The target is an archease domain-containing protein from a Euryarchaeota archaeon.

Target sequence: MSWWIMPTTADIGFRAFSDSPMGILRESALALQGIQLSDTGKEFLDGHIRHVAEWSIPFGRLDIERTLVRWLEEVLYNSYVEDKWLVESEIFLDQEYLRAQVLWVDSRDVELEIEVKAVTLHDLVVREISPGEVVSGVEGVPAFEGPGWMAQVVLDI

Starting minibinder sequence: DDFEALLRFVDDDGRERQLHVAAPDPRRAEFLLERMLRILGYSEEVIERVLAQFEEEAEEAAQ

Predicted complex (target, then binder):
Amino acid sequence: MSWWIMPTTADIGFRAFSDSPMGILRESALALQGIQLSDTGKEFLDGHIRHVAEWSIPFGRLDIERTLVRWLEEVLYNSYVEDKWLVESEIFLDQEYLRAQVLWVDSRDVELEIEVKAVTLHDLVVREISPGEVVSGVEGVPAFEGPGWMAQVVLDI
Amino acid sequence: DDFEALLRFVDDDGRERQLHVAAPDPRRAEFLLERMLRILGYSEEVIERVLAQFEEEAEEAAQ
């Protein structure tokens, strides 16, 4: 439990927190999927066949912000194009690939409240928070005291 | 050309669950299955039971 919806003017955003950079990729994907689900959709996921697989994504050693965007774009692509709704992941990076051990459900079994069109670069932040450092809250998002990692993402809906 | 398996088991709360796994071979499938069961937070007893079922099914599929 580490992400909160962040108010924006015409779109939606989130802040996610984790204790590691790979954890922030995981938590951001949970935020992306969670923003889109209705309350019924969240309950519905437990009742369906869950698929375990590995996704391998070429990405070429990008900085952490571009790595996050590339990962979230892959999650959206699988959700809407491949009918694979990601519900859990564990991420590993090597020099040429982002590899994700994933759990997914058929997207056609998922009830959505909001549909996300794209991940934007607007106000994108991914950074480590030092021990004792406090990142001030914004409306709807509590303050966070390190150590840890934070991602702030704005989505186009 | 993936190896696939469907596992049915009862979790710690007594609920019936279904997991499908797909991987290039049975050893990779078992690895992915174990990792995901741990991430989902199942007890060691449930994990051991599911993996034993997987191994039996993988042996039968190899015949």

All the structures and binding outcomes here are computational predictions, and none has been measured.

We begin with Gln18Leu + Met36Phe in the binder, which gives no predicted change from the starting design, our reference. On the binder's second strand, Leu18 still rests against target Ile49 but loses a backbone hydrogen bond to target Arg50. On its first helix, Phe36 keeps methionine's contacts with target Val52, Glu88, Val102 and Leu103 and adds Gln101, while neighboring helix residues lose some packing. Gains and losses may cancel, and we keep the reference.

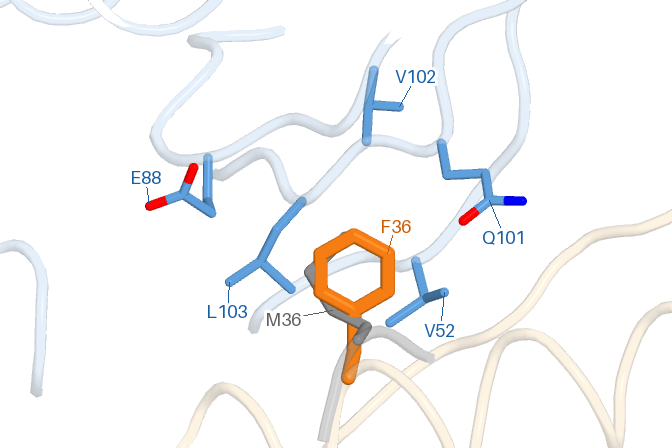
Met36Phe beside target Val52, Glu88 and Gln101 to Leu103, with the old side chain gray, the new one orange and target residues blue. Only one of the repeated predictions is pictured each time, with dashes for its possible hydrogen bonds; a bond that most other predictions lack is treated as absent in the text.

Next we examine Val21Met + Ile39Leu, and predicted binding is greatly diminished. Met21, on the strand, still touches target Val52. Leu39, on the helix, keeps target Glu88 but lets go of Glu90, and binder Leu32 and Met36 also shed contacts. Either change of shape could be unsettling the helix.

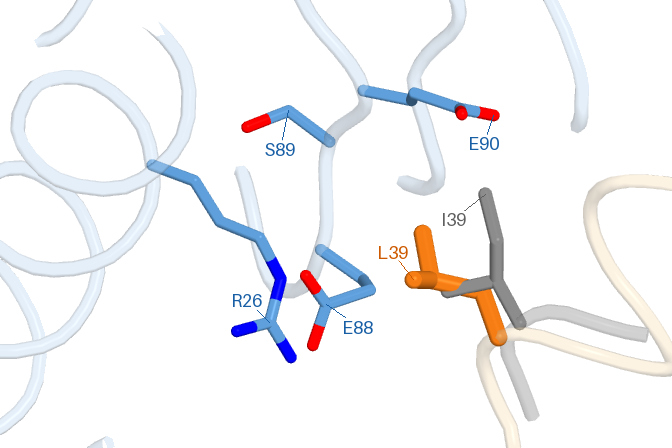
Ile39Leu with target Arg26, Glu88, Ser89 and Glu90.

The Ala22Leu + Leu32Val mutations severely compromise predicted affinity. Strand position 22 keeps its backbone hydrogen bond to target Val52. On the helix, the shorter Val32 holds target Gln101 but trades Ala53 and Glu54 for Val52. Leucine's reach may matter, although the two mutations cannot be separated here.

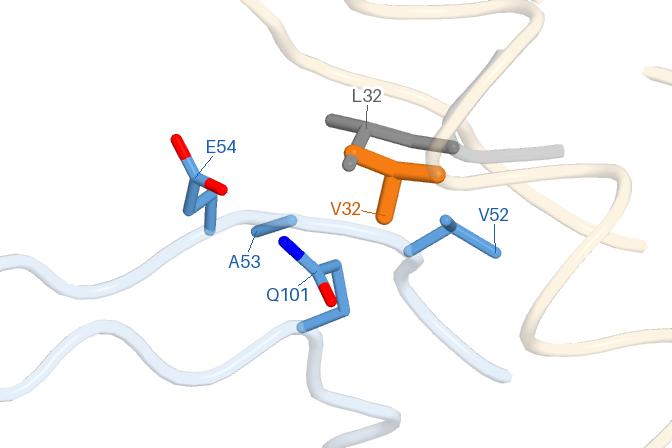
Leu32Val with target Val52, Ala53, Glu54 and Gln101.

With Arg17Lys + Phe31Ser, modelled binding comes out weaker than the reference. Lysine loses the strand arginine's hydrogen bond to the backbone of target Asp46, and serine loses the helix phenylalanine's faint touch on target Gln101. The salt bridge from binder Arg28 to target Glu54 also disappears, so the effects seem to spread beyond the mutated sites.

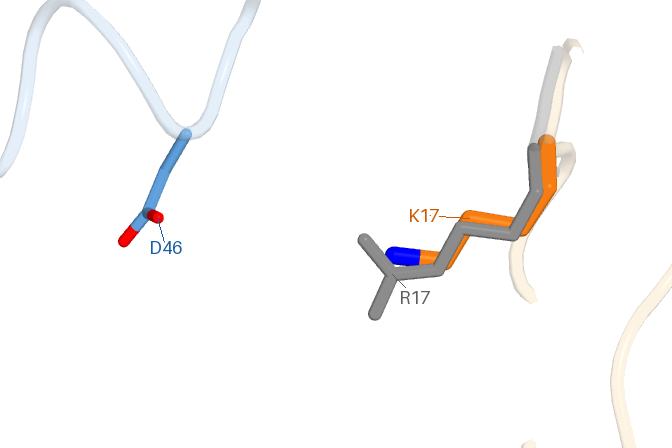
Arg17Lys with target Asp46.

Now Val21Lys alone, a large predicted step back. Lysine still lies against target Val52, but binder Ala22 loses its backbone hydrogen bond to that residue, and binder Leu32 leaves target Ala53 and Glu54. Despite new contacts elsewhere, a long, charged side chain seems to disturb the pairing of the binder's strand with the target's.

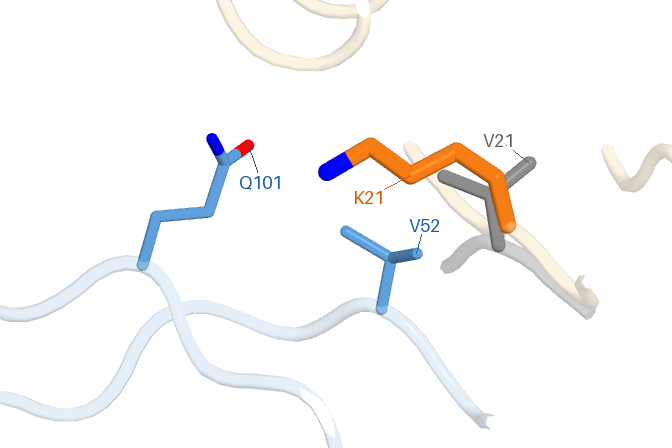
Val21Lys with target Val52 and Gln101.

We then examine Val21Tyr, and expected binding falls sharply. The design has no reliable placement on the target, so there are no new contacts to read. The ring is plausibly too large for the space valine occupies against target Val52.

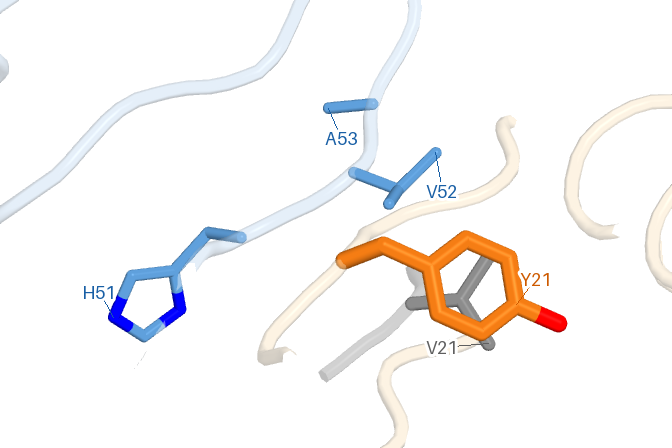
Val21Tyr laid onto the reference pose, with target His51, Val52 and Ala53.

The Leu32Phe + Met36Gln pair heavily compromises predicted affinity, and again the binding arrangement is uncertain. In the reference, these helix residues cover a target patch that includes Val52, Ala53, Val102 and Leu103. A polar amide may suit those greasy side chains poorly, though the added ring could contribute too.

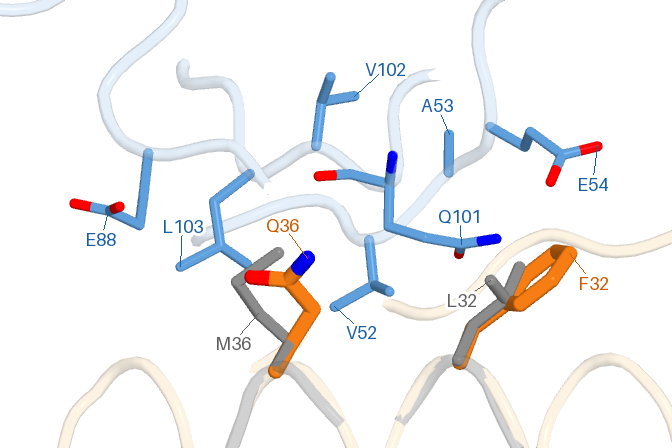
Leu32Phe + Met36Gln with target Val52 to Glu54, Glu88 and Gln101 to Leu103.

With Arg17Lys + Leu40Arg, computed binding comes out far weaker, with no dependable model of the complex. Binder Leu40 normally sits against target Leu103, and arginine would bring a charge to that nonpolar contact. But Lys17 has already appeared in a weaker design, so it may share the blame.

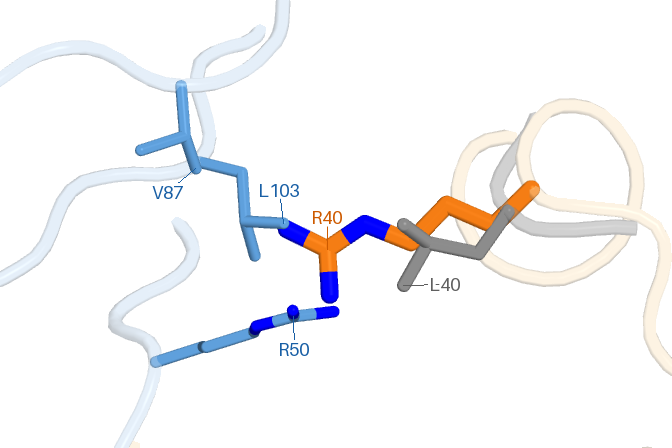
Leu40Arg laid onto the reference pose, with target Arg50, Val87 and Leu103.

Next comes Ala22Glu, a predicted improvement on the reference. Glutamate keeps alanine's backbone hydrogen bond to target Val52 and adds no contact, while binder Gln18 loses its packing on target Ile49. The contacts do not explain the gain. This design becomes our reference.

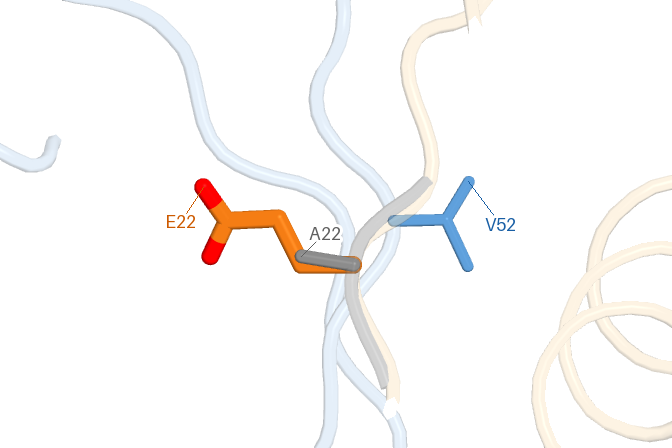
Ala22Glu with target Val52.

Here we examine Val21His, and predicted binding is much diminished. Where valine fitted against target Val52, histidine leaves no trustworthy bound structure. Methionine, lysine, tyrosine and histidine differ in chemistry, but all are larger than valine, which suggests that space is the constraint.

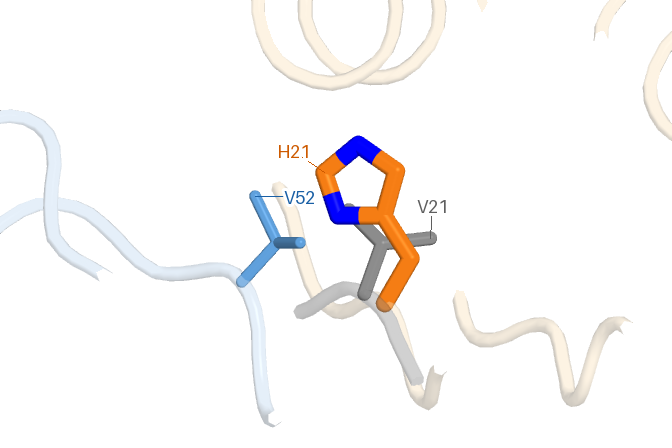
Val21His with target Val52.

The Arg17Gln + Glu30Arg mutations boost predicted affinity. Arg17 has no stable contact in the current reference, and in the starting design it lay near the like charge of target Arg50. Neutral glutamine hydrogen-bonds to that arginine instead. Binder Arg15 gains packing and a salt bridge with target Asp46, and binder Gln18 regains target Ile49. Helix position 30 makes no lasting contact either way, so Gln17 is the more visible explanation, though it is not isolated. Both mutations join Glu22 in the new reference.

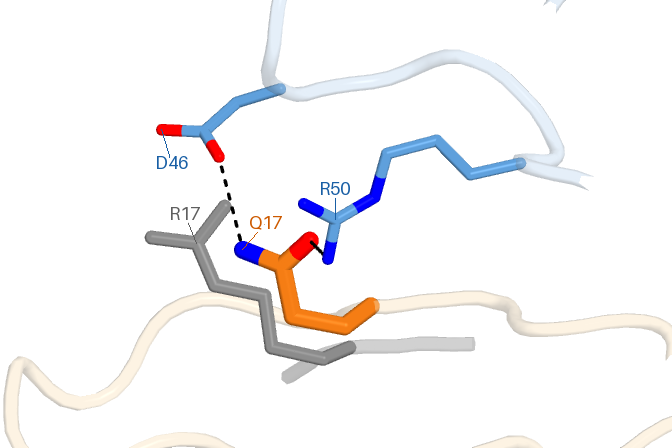
Arg17Gln with target Asp46 and Arg50.

With Leu33Phe, modelled binding comes out far weaker. Both side chains only graze target Val52. Binder Leu19 gains a contact there, while binder Arg35 loses its packing on target Gln101. These small shifts hardly explain the drop; perhaps the ring disturbs how the helix sits within the binder.

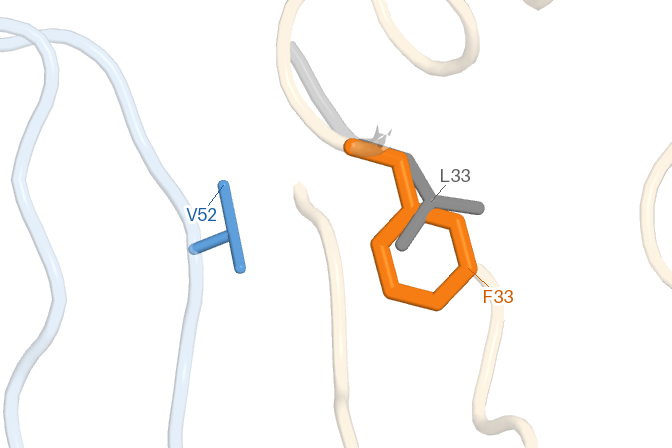
Leu33Phe with target Val52.

Now Leu19Ala + Leu40Met, a predicted regression. Met40 preserves the contact with target Leu103, but Ala19 scarcely reaches target Arg50, against which leucine packed. Binder Arg35 again slips off target Gln101. Arginine's long stem offers a nonpolar surface, and uncovering it may be part of the cost.

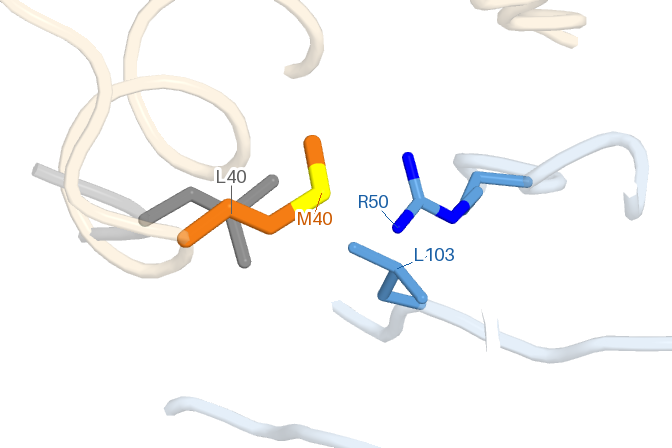
Leu40Met with target Arg50 and Leu103.

We turn to Leu32Phe + Ile39Phe, and expected binding is diminished. Phe39 spreads beyond target Glu88 and Glu90 to Arg26 and Ser89, while Phe32 loses target Ala53. The salt bridges from binder Arg15 to target Asp46 and from binder Arg28 to target Glu54 both vanish. The rings may win local packing by shifting the binder away from its charged partners.

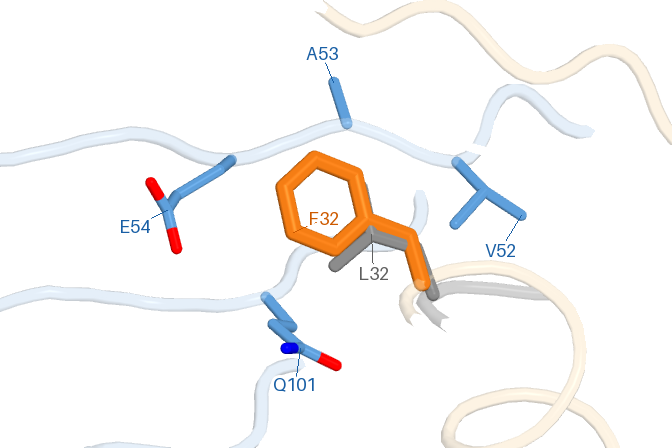
Leu32Phe with target Val52, Ala53, Glu54 and Gln101.

The Arg15Ala + Met36Val mutations greatly compromise predicted affinity. Alanine gives up the strand's salt bridge and packing with target Asp46. Valine keeps target Val52 and Leu103 but no longer reaches Glu88 or Val102. Both shortened side chains lose contacts, and either could account for much of the decline.

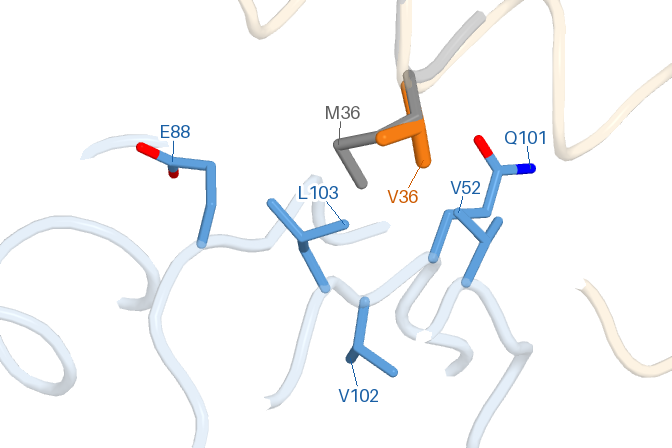
Met36Val with target Val52, Glu88, Gln101, Val102 and Leu103.

With Gln18Leu + His20Tyr, computed binding comes out about equal, and the reference stays. Leu18 packs against target Gly47 as well as Ile49. Tyr20 loses histidine's hydrogen bond to target His51 but still lies against it. The backbone bonds to target Arg50 and Val52 survive, which may be why these swaps are tolerated.

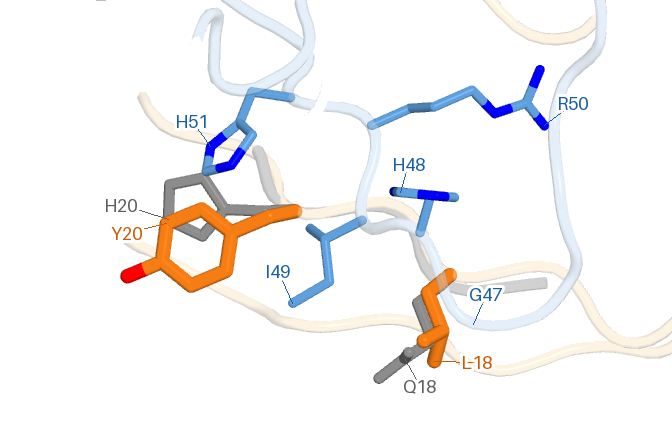
Gln18Leu + His20Tyr with target Gly47 through His51.

Next is Leu19Gln + Arg28Lys, a large predicted regression. Lys28 keeps the salt bridge to target Glu54, and Gln19 packs on target Arg50 and hydrogen-bonds to its backbone. However, binder Gln17 loses its bond to that arginine, and binder Arg15 and Arg35 lose packing. As with alanine, giving up leucine's nonpolar bulk may hurt, though neither mutation at 19 is tested alone.

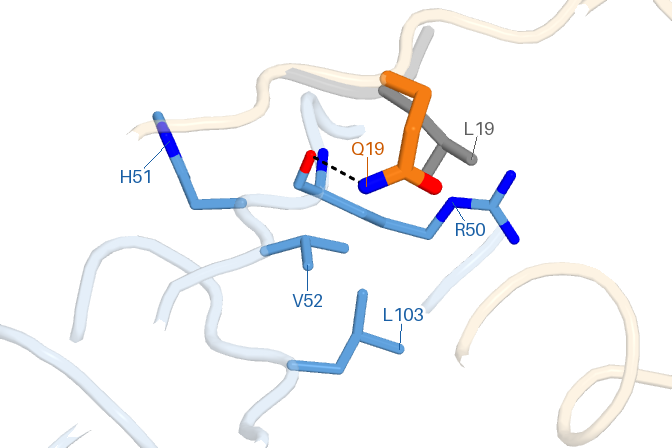
Leu19Gln with target Arg50, His51, Val52 and Leu103.

Here we examine Gln18Leu + Glu22Ala, and predicted binding is essentially unaffected. Leu18 retains target Ile49, both positions keep their backbone bonds, and binder Arg15 loses its packing on target Asp46. The reference stays. Glutamate's earlier advantage may depend on its surroundings, or Leu18 may offset its removal.

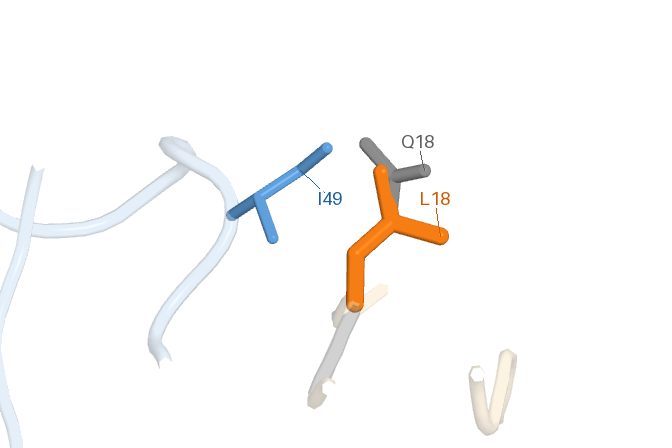
Gln18Leu with target Ile49.

The best design overall carries Arg17Gln + Ala22Glu + Glu30Arg. Its interface is confidently modelled, and it is predicted to bind far better than the start.

Final sequence: DDFEALLRFVDDDGREQQLHVEAPDPRRARFLLERMLRILGYSEEVIERVLAQFEEEAEEAAQ

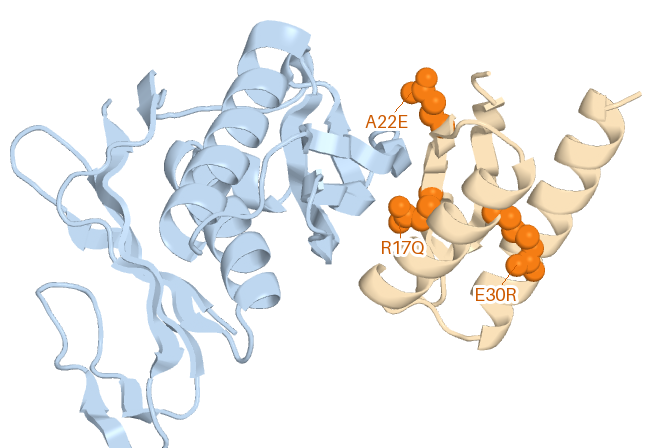
The final complex, with the target pale blue, the binder pale orange and side chains that differ from the start as orange spheres.

So what does this target want? The predictions favor a binder strand whose positions 18, 20 and 22 pair through their backbone with target Arg50 and Val52, leaving some freedom in those side chains. They favor compact valine at 21 and nonpolar leucine at 19. Target Arg50 takes hydrogen bonds from neutral binder residues, Gln17 and the loop's Tyr42, while binder arginines 15, 28 and 35 meet target Asp46, Glu54 and Glu90, respectively.

On the binder's helix, the predictions favor Leu32, Ile39, Leu40 and a long hydrophobic residue at 36, methionine or perhaps phenylalanine, covering the target's strands around Val52, Glu88 and Leu103. They argue most clearly against enlarging position 21 or placing phenylalanine at 33. More tentatively, since the evidence comes from paired mutations, they discourage shortening 15, 19, 32 or 36, adding rings at 32 and 39, and putting polar or charged groups at 19, 36 or 40.